# Covering a methionine-rich surface on clathrin heavy chain

An exposed hydrophobic surface on a helical protein poses a problem of fit: a partner must shield flexible nonpolar side chains from water while accommodating the charges around them. Here that surface belongs to clathrin heavy chain from Emiliania huxleyi, and the partner is a 73-residue helical minibinder. All structures and effects on binding described here come from computation, not experiment.

Target sequence: MLYKRAKKWSKSVELSKKDKVWDEAIETTAESGDSAIAEELINFFVEQKLNTCFAAALYTCYAQLRPDVVMELAWRNNLNDFAMPFMVQTMREITNKLDTLVEKERKKEEAAAEEKKKAEE

Starting binder: MSKKEKIKEEFEIAMKLLKKLAETLPELASIFSRFVKILDDAMSKGEFDKFNMPDFKEFLEIVKKLMKKLEES

Binder helices 2 and 3 lie across the target's M71, M84, M87 and M91. Each step modifies the current lead, initially the starting binder, and its replacements are carried forward only if it becomes the new lead.

## Helix 2 and the opposite flank

The first step, K45T, leaves predicted affinity essentially unchanged. The lysine in helix 2 only grazes the target's N78, and threonine finds no lasting partner, so little seems to be at stake here.

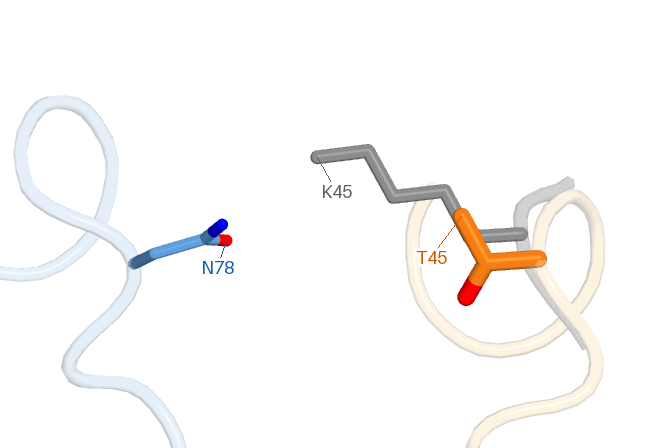
K45T beside target N78, with the old side chain gray, the new one orange and target residues blue. These views use one predicted model apiece and draw its polar contacts as dashes; only those that persist from model to model count as bonds in the text.

With K37I/I62K/K69D/S73A, predicted affinity falls sharply. The variant cannot be placed reliably, so only the old contacts offer clues. Binder I62 lies against target M91 and R92, and binder K69 forms a salt bridge with target D99. The replacements would put like charges together at both sites, a plausible but unseparated cause.

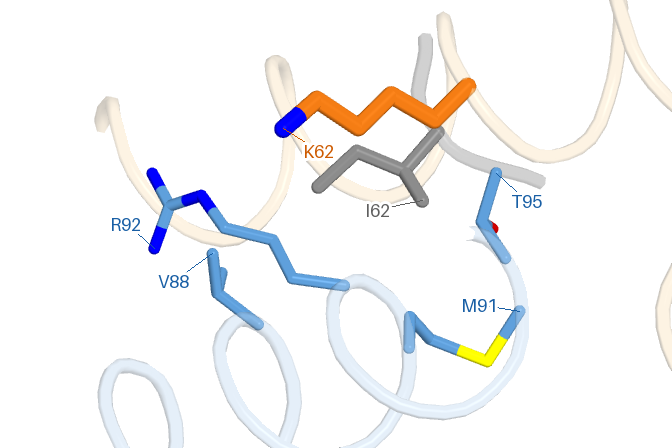
I62K laid onto the earlier pose, near target V88, M91, R92 and T95.

Predicted affinity rises with E9A/F35M, which becomes the current lead. Position 9 in helix 1 stays clear of the target. In helix 2, M35 meets the same target residues as the phenylalanine: M71, M87, T90 and M91. A flexible thioether may fit among methionines better than a rigid ring, although neither replacement is tested alone.

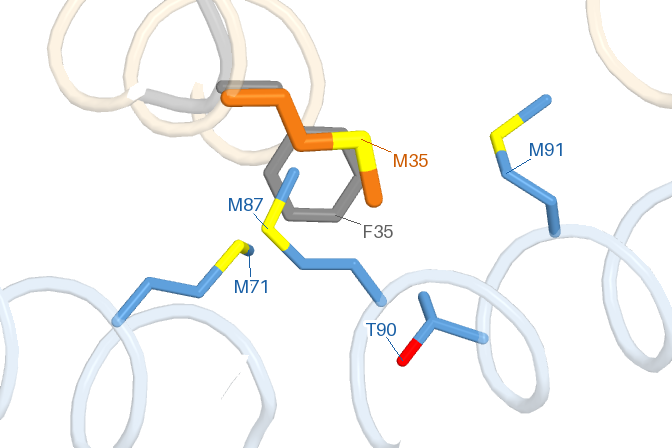
F35M among target M71, M87, T90 and M91.

## Helix 3 and the C-terminus

S73R takes over as the lead, with a further rise in predicted affinity. The terminal serine has no stable contact, whereas arginine reaches the target's V102, and binder I62 regains a contact with target R92. The longer side chain probably extends the covered surface.

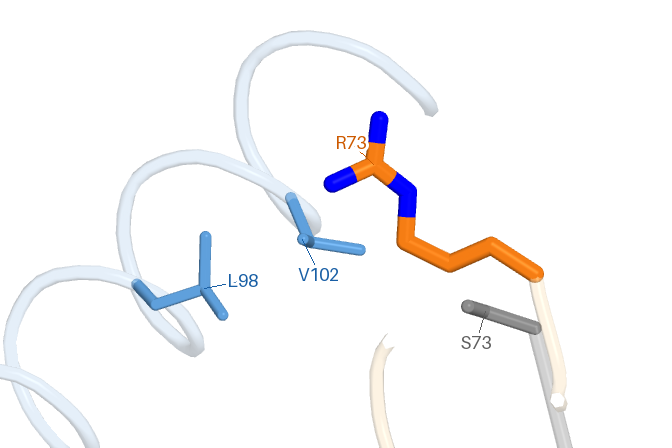
S73R near target L98 and V102.

For F59L/R73L, predicted affinity falls. Leucine 59 in helix 3 keeps the ring's contacts with target M84, M87 and M91 and adds V88, while leucine 73 still touches target V102. These contacts do not explain the decline, though binder I62 loses target R92 and binder R34 loses target D68.

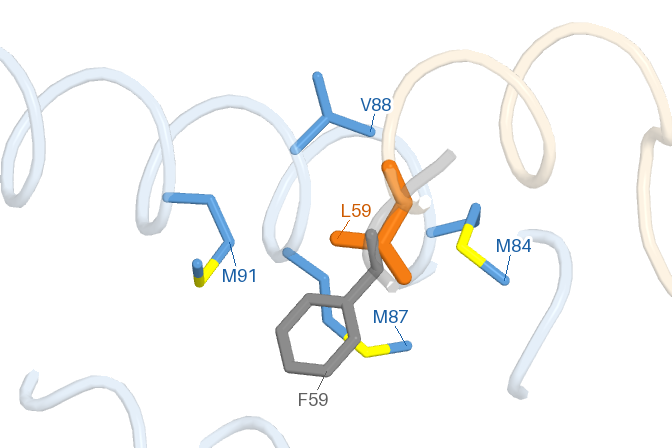
F59L against target M84, M87, V88 and M91.

## The end of helix 2

The step I31N/I38M/A42L/V63A brings a steep fall in predicted affinity. Polar asparagine 31 leaves target P67 and D68 for M71, and methionine 38 trades target E72 and W75 for N80 and M87. Position 42 also leaves W75, while position 63 remains marginal. Binder E47 now approaches target D81, a like charge. The interface appears to shift, and no single replacement can be blamed.

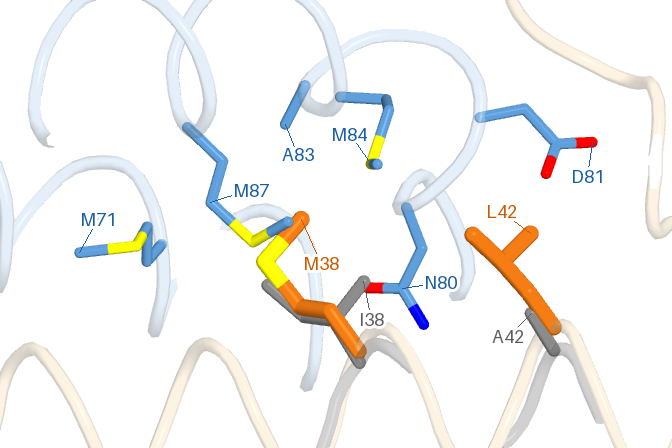
I38M and A42L near target M71, N80, D81 and M87, with the old binder laid onto the new pose.

On its own, A42L makes predicted affinity fall. The alanine rests on the target's W75, but leucine lies against N80 and D81. Binder L39 gains target M87 as binder F51 loses target N80, suggesting that the extra bulk forces an adjustment that does not pay in this setting.

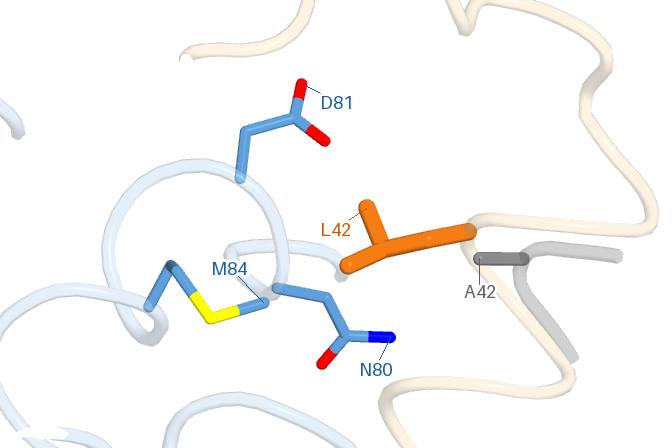
A42L near target N80, D81 and M84, with the old binder laid onto the new pose.

## The inner faces of the two helices

Predicted affinity falls with L66S. This helix 3 position exchanges nonpolar contact with target L98 for a hydrogen bond to target T95. A hydroxyl already bonds well to water, so the new bond probably cannot repay the lost hydrophobic cover.

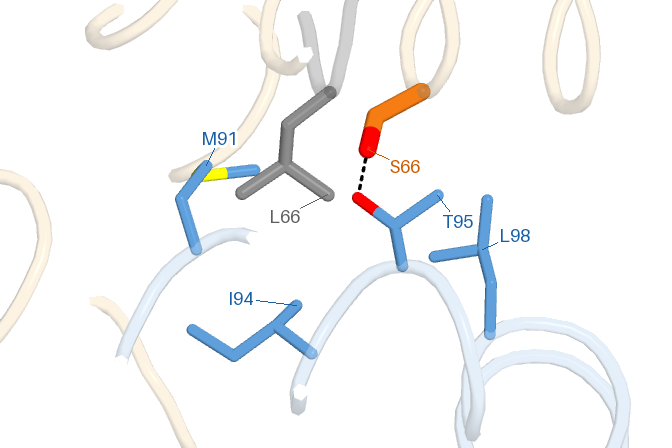
L66S near target M91, I94, T95 and L98.

L28N/I62L also produces a fall in predicted affinity. Loop position 28 still touches target I94, position 62 still meets target V88, M91 and R92, and binder L66 gains target M91. The contacts offer no clear reason.

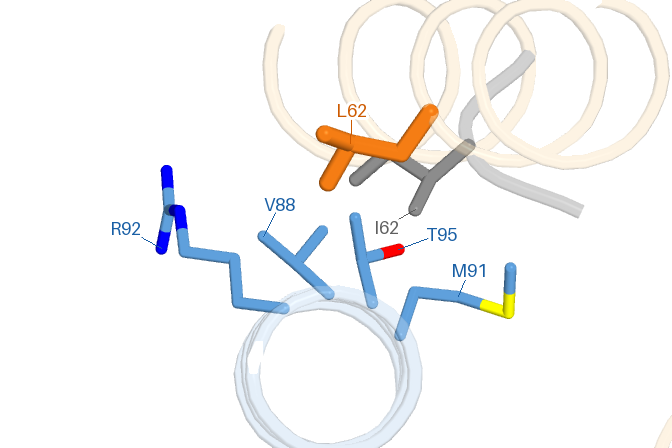
I62L against target V88, M91, R92 and T95.

After F11Y/R34M, predicted affinity holds about level. Position 11 remains outside the interface. In helix 2, R34 gives up contact with target D68 and a salt bridge to target E72, while methionine settles against target M71, E72 and W75. Nonpolar contact may roughly offset the lost ion pair.

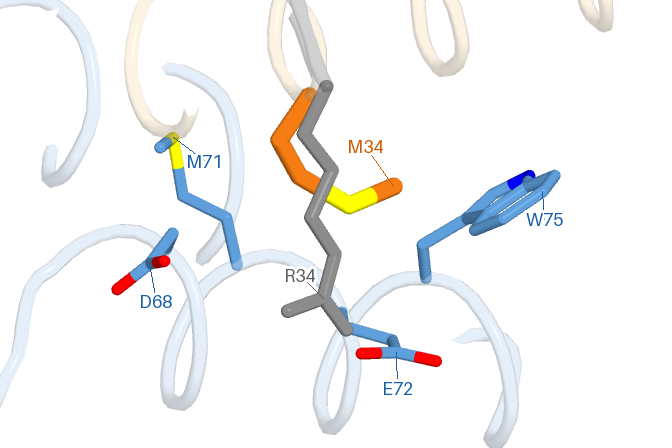
R34M near target D68, M71, E72 and W75, with the old binder laid onto the new pose.

F56M causes a large fall in predicted affinity. Both side chains touch the target's M84, so the contacts leave this unexplained. The ring may brace helix 3 in a way methionine cannot.

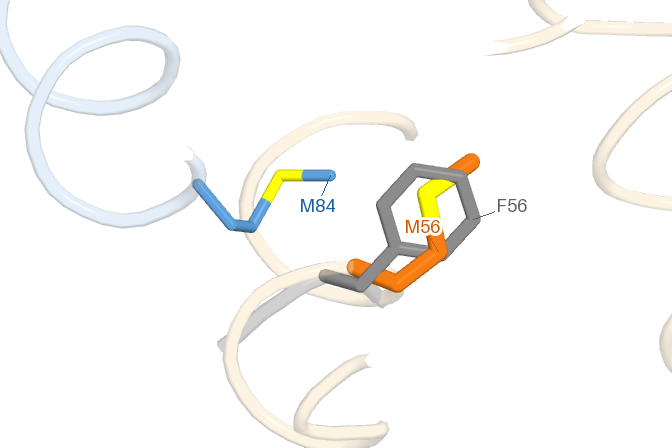
F56M beside target M84, with the old binder laid onto the new pose.

## The rim around target W75

Predicted affinity rises with R34M/D41A/A42L/I62L, and this becomes the current lead. Methionine 34 again covers target M71, E72 and W75. Alanine 41 only brushes W75, where the aspartate rested, leucine 42 reaches target N80 and D81, and leucine 62 keeps the isoleucine's partners. Elsewhere, binder L39 gains target M87, binder L66 gains target M91, and binder S30 forms a hydrogen bond to target D68.

Only D41A is untried before this step, and the others have brought no gain in earlier variants. Removing a carboxylate beside the target's tryptophan may let them settle together, but no variant isolates that effect.

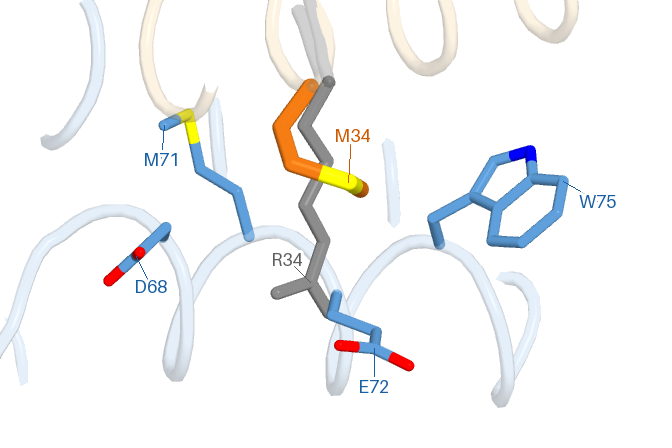
R34M in this combination near target D68, M71, E72 and W75, with the old binder laid onto the new pose.

## Helix 1 and the central patch

T24L makes no appreciable difference to predicted affinity. Neither side chain at this helix 1 position holds a target contact, so the added nonpolar surface apparently goes unused.

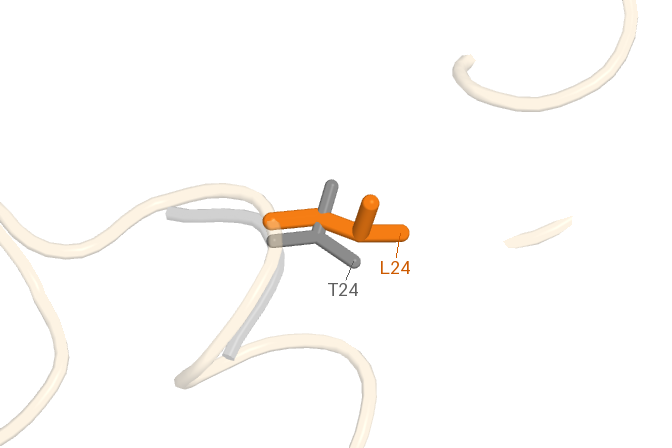
T24L, with no target residue near enough to draw.

With M34A/L39Q, predicted affinity falls a long way. Alanine 34 loses target E72 and W75 and sits instead by P67, M71 and M87. Glutamine 39 gives up the leucine's contact with target M87, and binder I31 and M35 both lose target M71. Helix 2 seems to slip when these nonpolar side chains are removed together.

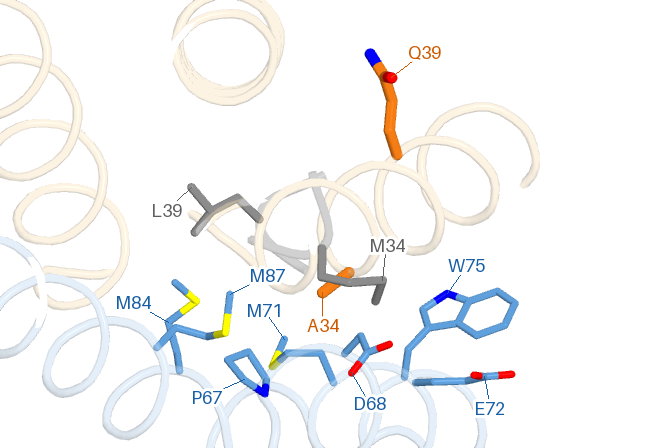
M34A and L39Q near target P67, M71, E72, W75 and M87.

Predicted affinity falls heavily for L39K/D55I. Isoleucine 55 presses against target M84, P85 and V88, which the aspartate only skims. Lysine 39, however, loses target M87, and binder F32 loses target I94. Both variants with a polar residue at 39 fare poorly, suggesting a need for a nonpolar one, though each carries a second replacement.

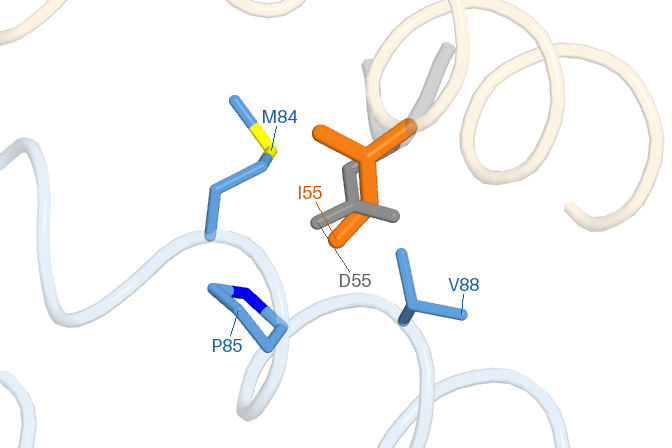
D55I against target M84, P85 and V88.

## The periphery

L28N/E72A leaves predicted affinity about where it was. Asparagine 28 keeps the contact with target I94, and the binder's position 72 has no steady partner in either form. This loop evidently can tolerate a polar residue, at least in the current lead.

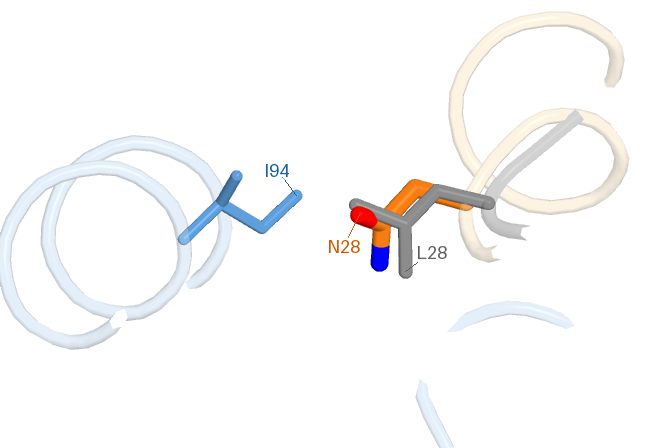
L28N beside target I94.

Predicted affinity is effectively the same after E10Q. Neither the acid nor the amide engages the target from helix 1, so this charge seems unimportant to recognition.

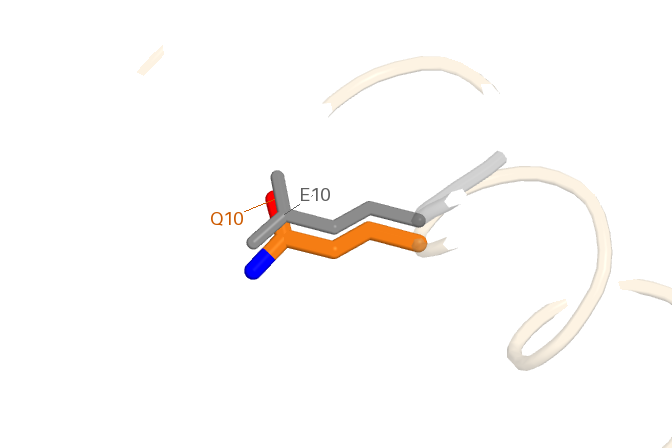
E10Q, with no target residue within drawing range.

With A41S, predicted affinity falls. Where alanine lightly touches target W75 and N80, serine makes a hydrogen bond to N80, but binder L42 loses target D81. The bond may not cover the cost of desolvating the hydroxyl and disturbing its neighbor.

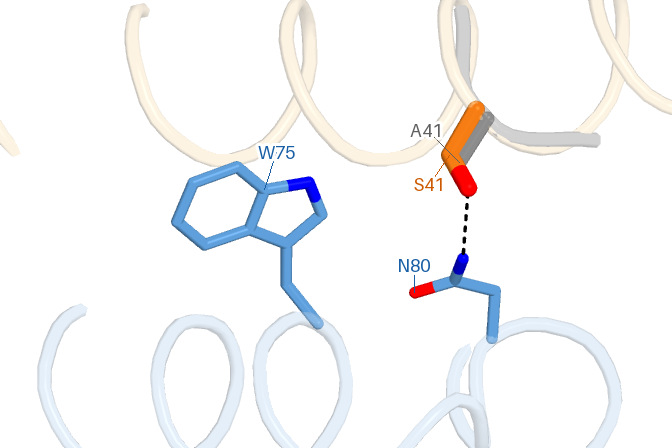
A41S near target W75 and N80.

## The whole interface

The best design carries E9A/R34M/F35M/D41A/A42L/I62L/S73R. Its predicted affinity is far above that of the starting binder, and its interface is modelled with confidence.

Final binder: MSKKEKIKAEFEIAMKLLKKLAETLPELASIFSMMVKILDALMSKGEFDKFNMPDFKEFLELVKKLMKKLEER

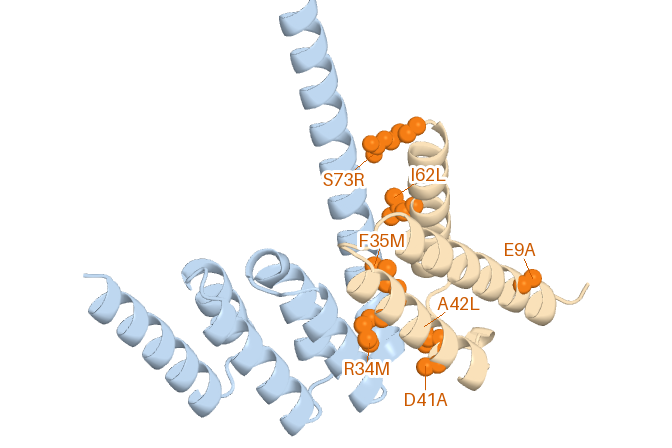
The final complex, with the target pale blue, the binder pale orange and side chains that differ from the start as orange spheres.

The predictions favor continuous nonpolar cover over the target's M71, M84, M87 and M91, extending to I94 and L98. Binder helix 2 supplies it through I31, F32, M34, M35, I38 and L39, and helix 3 through F59, L62 and L66. Phenylalanine is favored over methionine at binder position 56. Near target W75 and N80, alanine suits binder position 41, while leucine at 42 is favored only together with the accompanying replacements.

At the edges, the modelled complex pairs binder E58 with target R92, binder K69 with target D99, and binder S30 with target D68. A long arginine at the binder's C-terminus is favored over serine.

The predictions argue against placing like charges beside target R92 or D99, putting polar groups at binder position 39, and trading nonpolar contact for a lone hydrogen bond at 41 or 66. The helix 1 replacements tested alone, which lie away from the target, offer no predicted gain.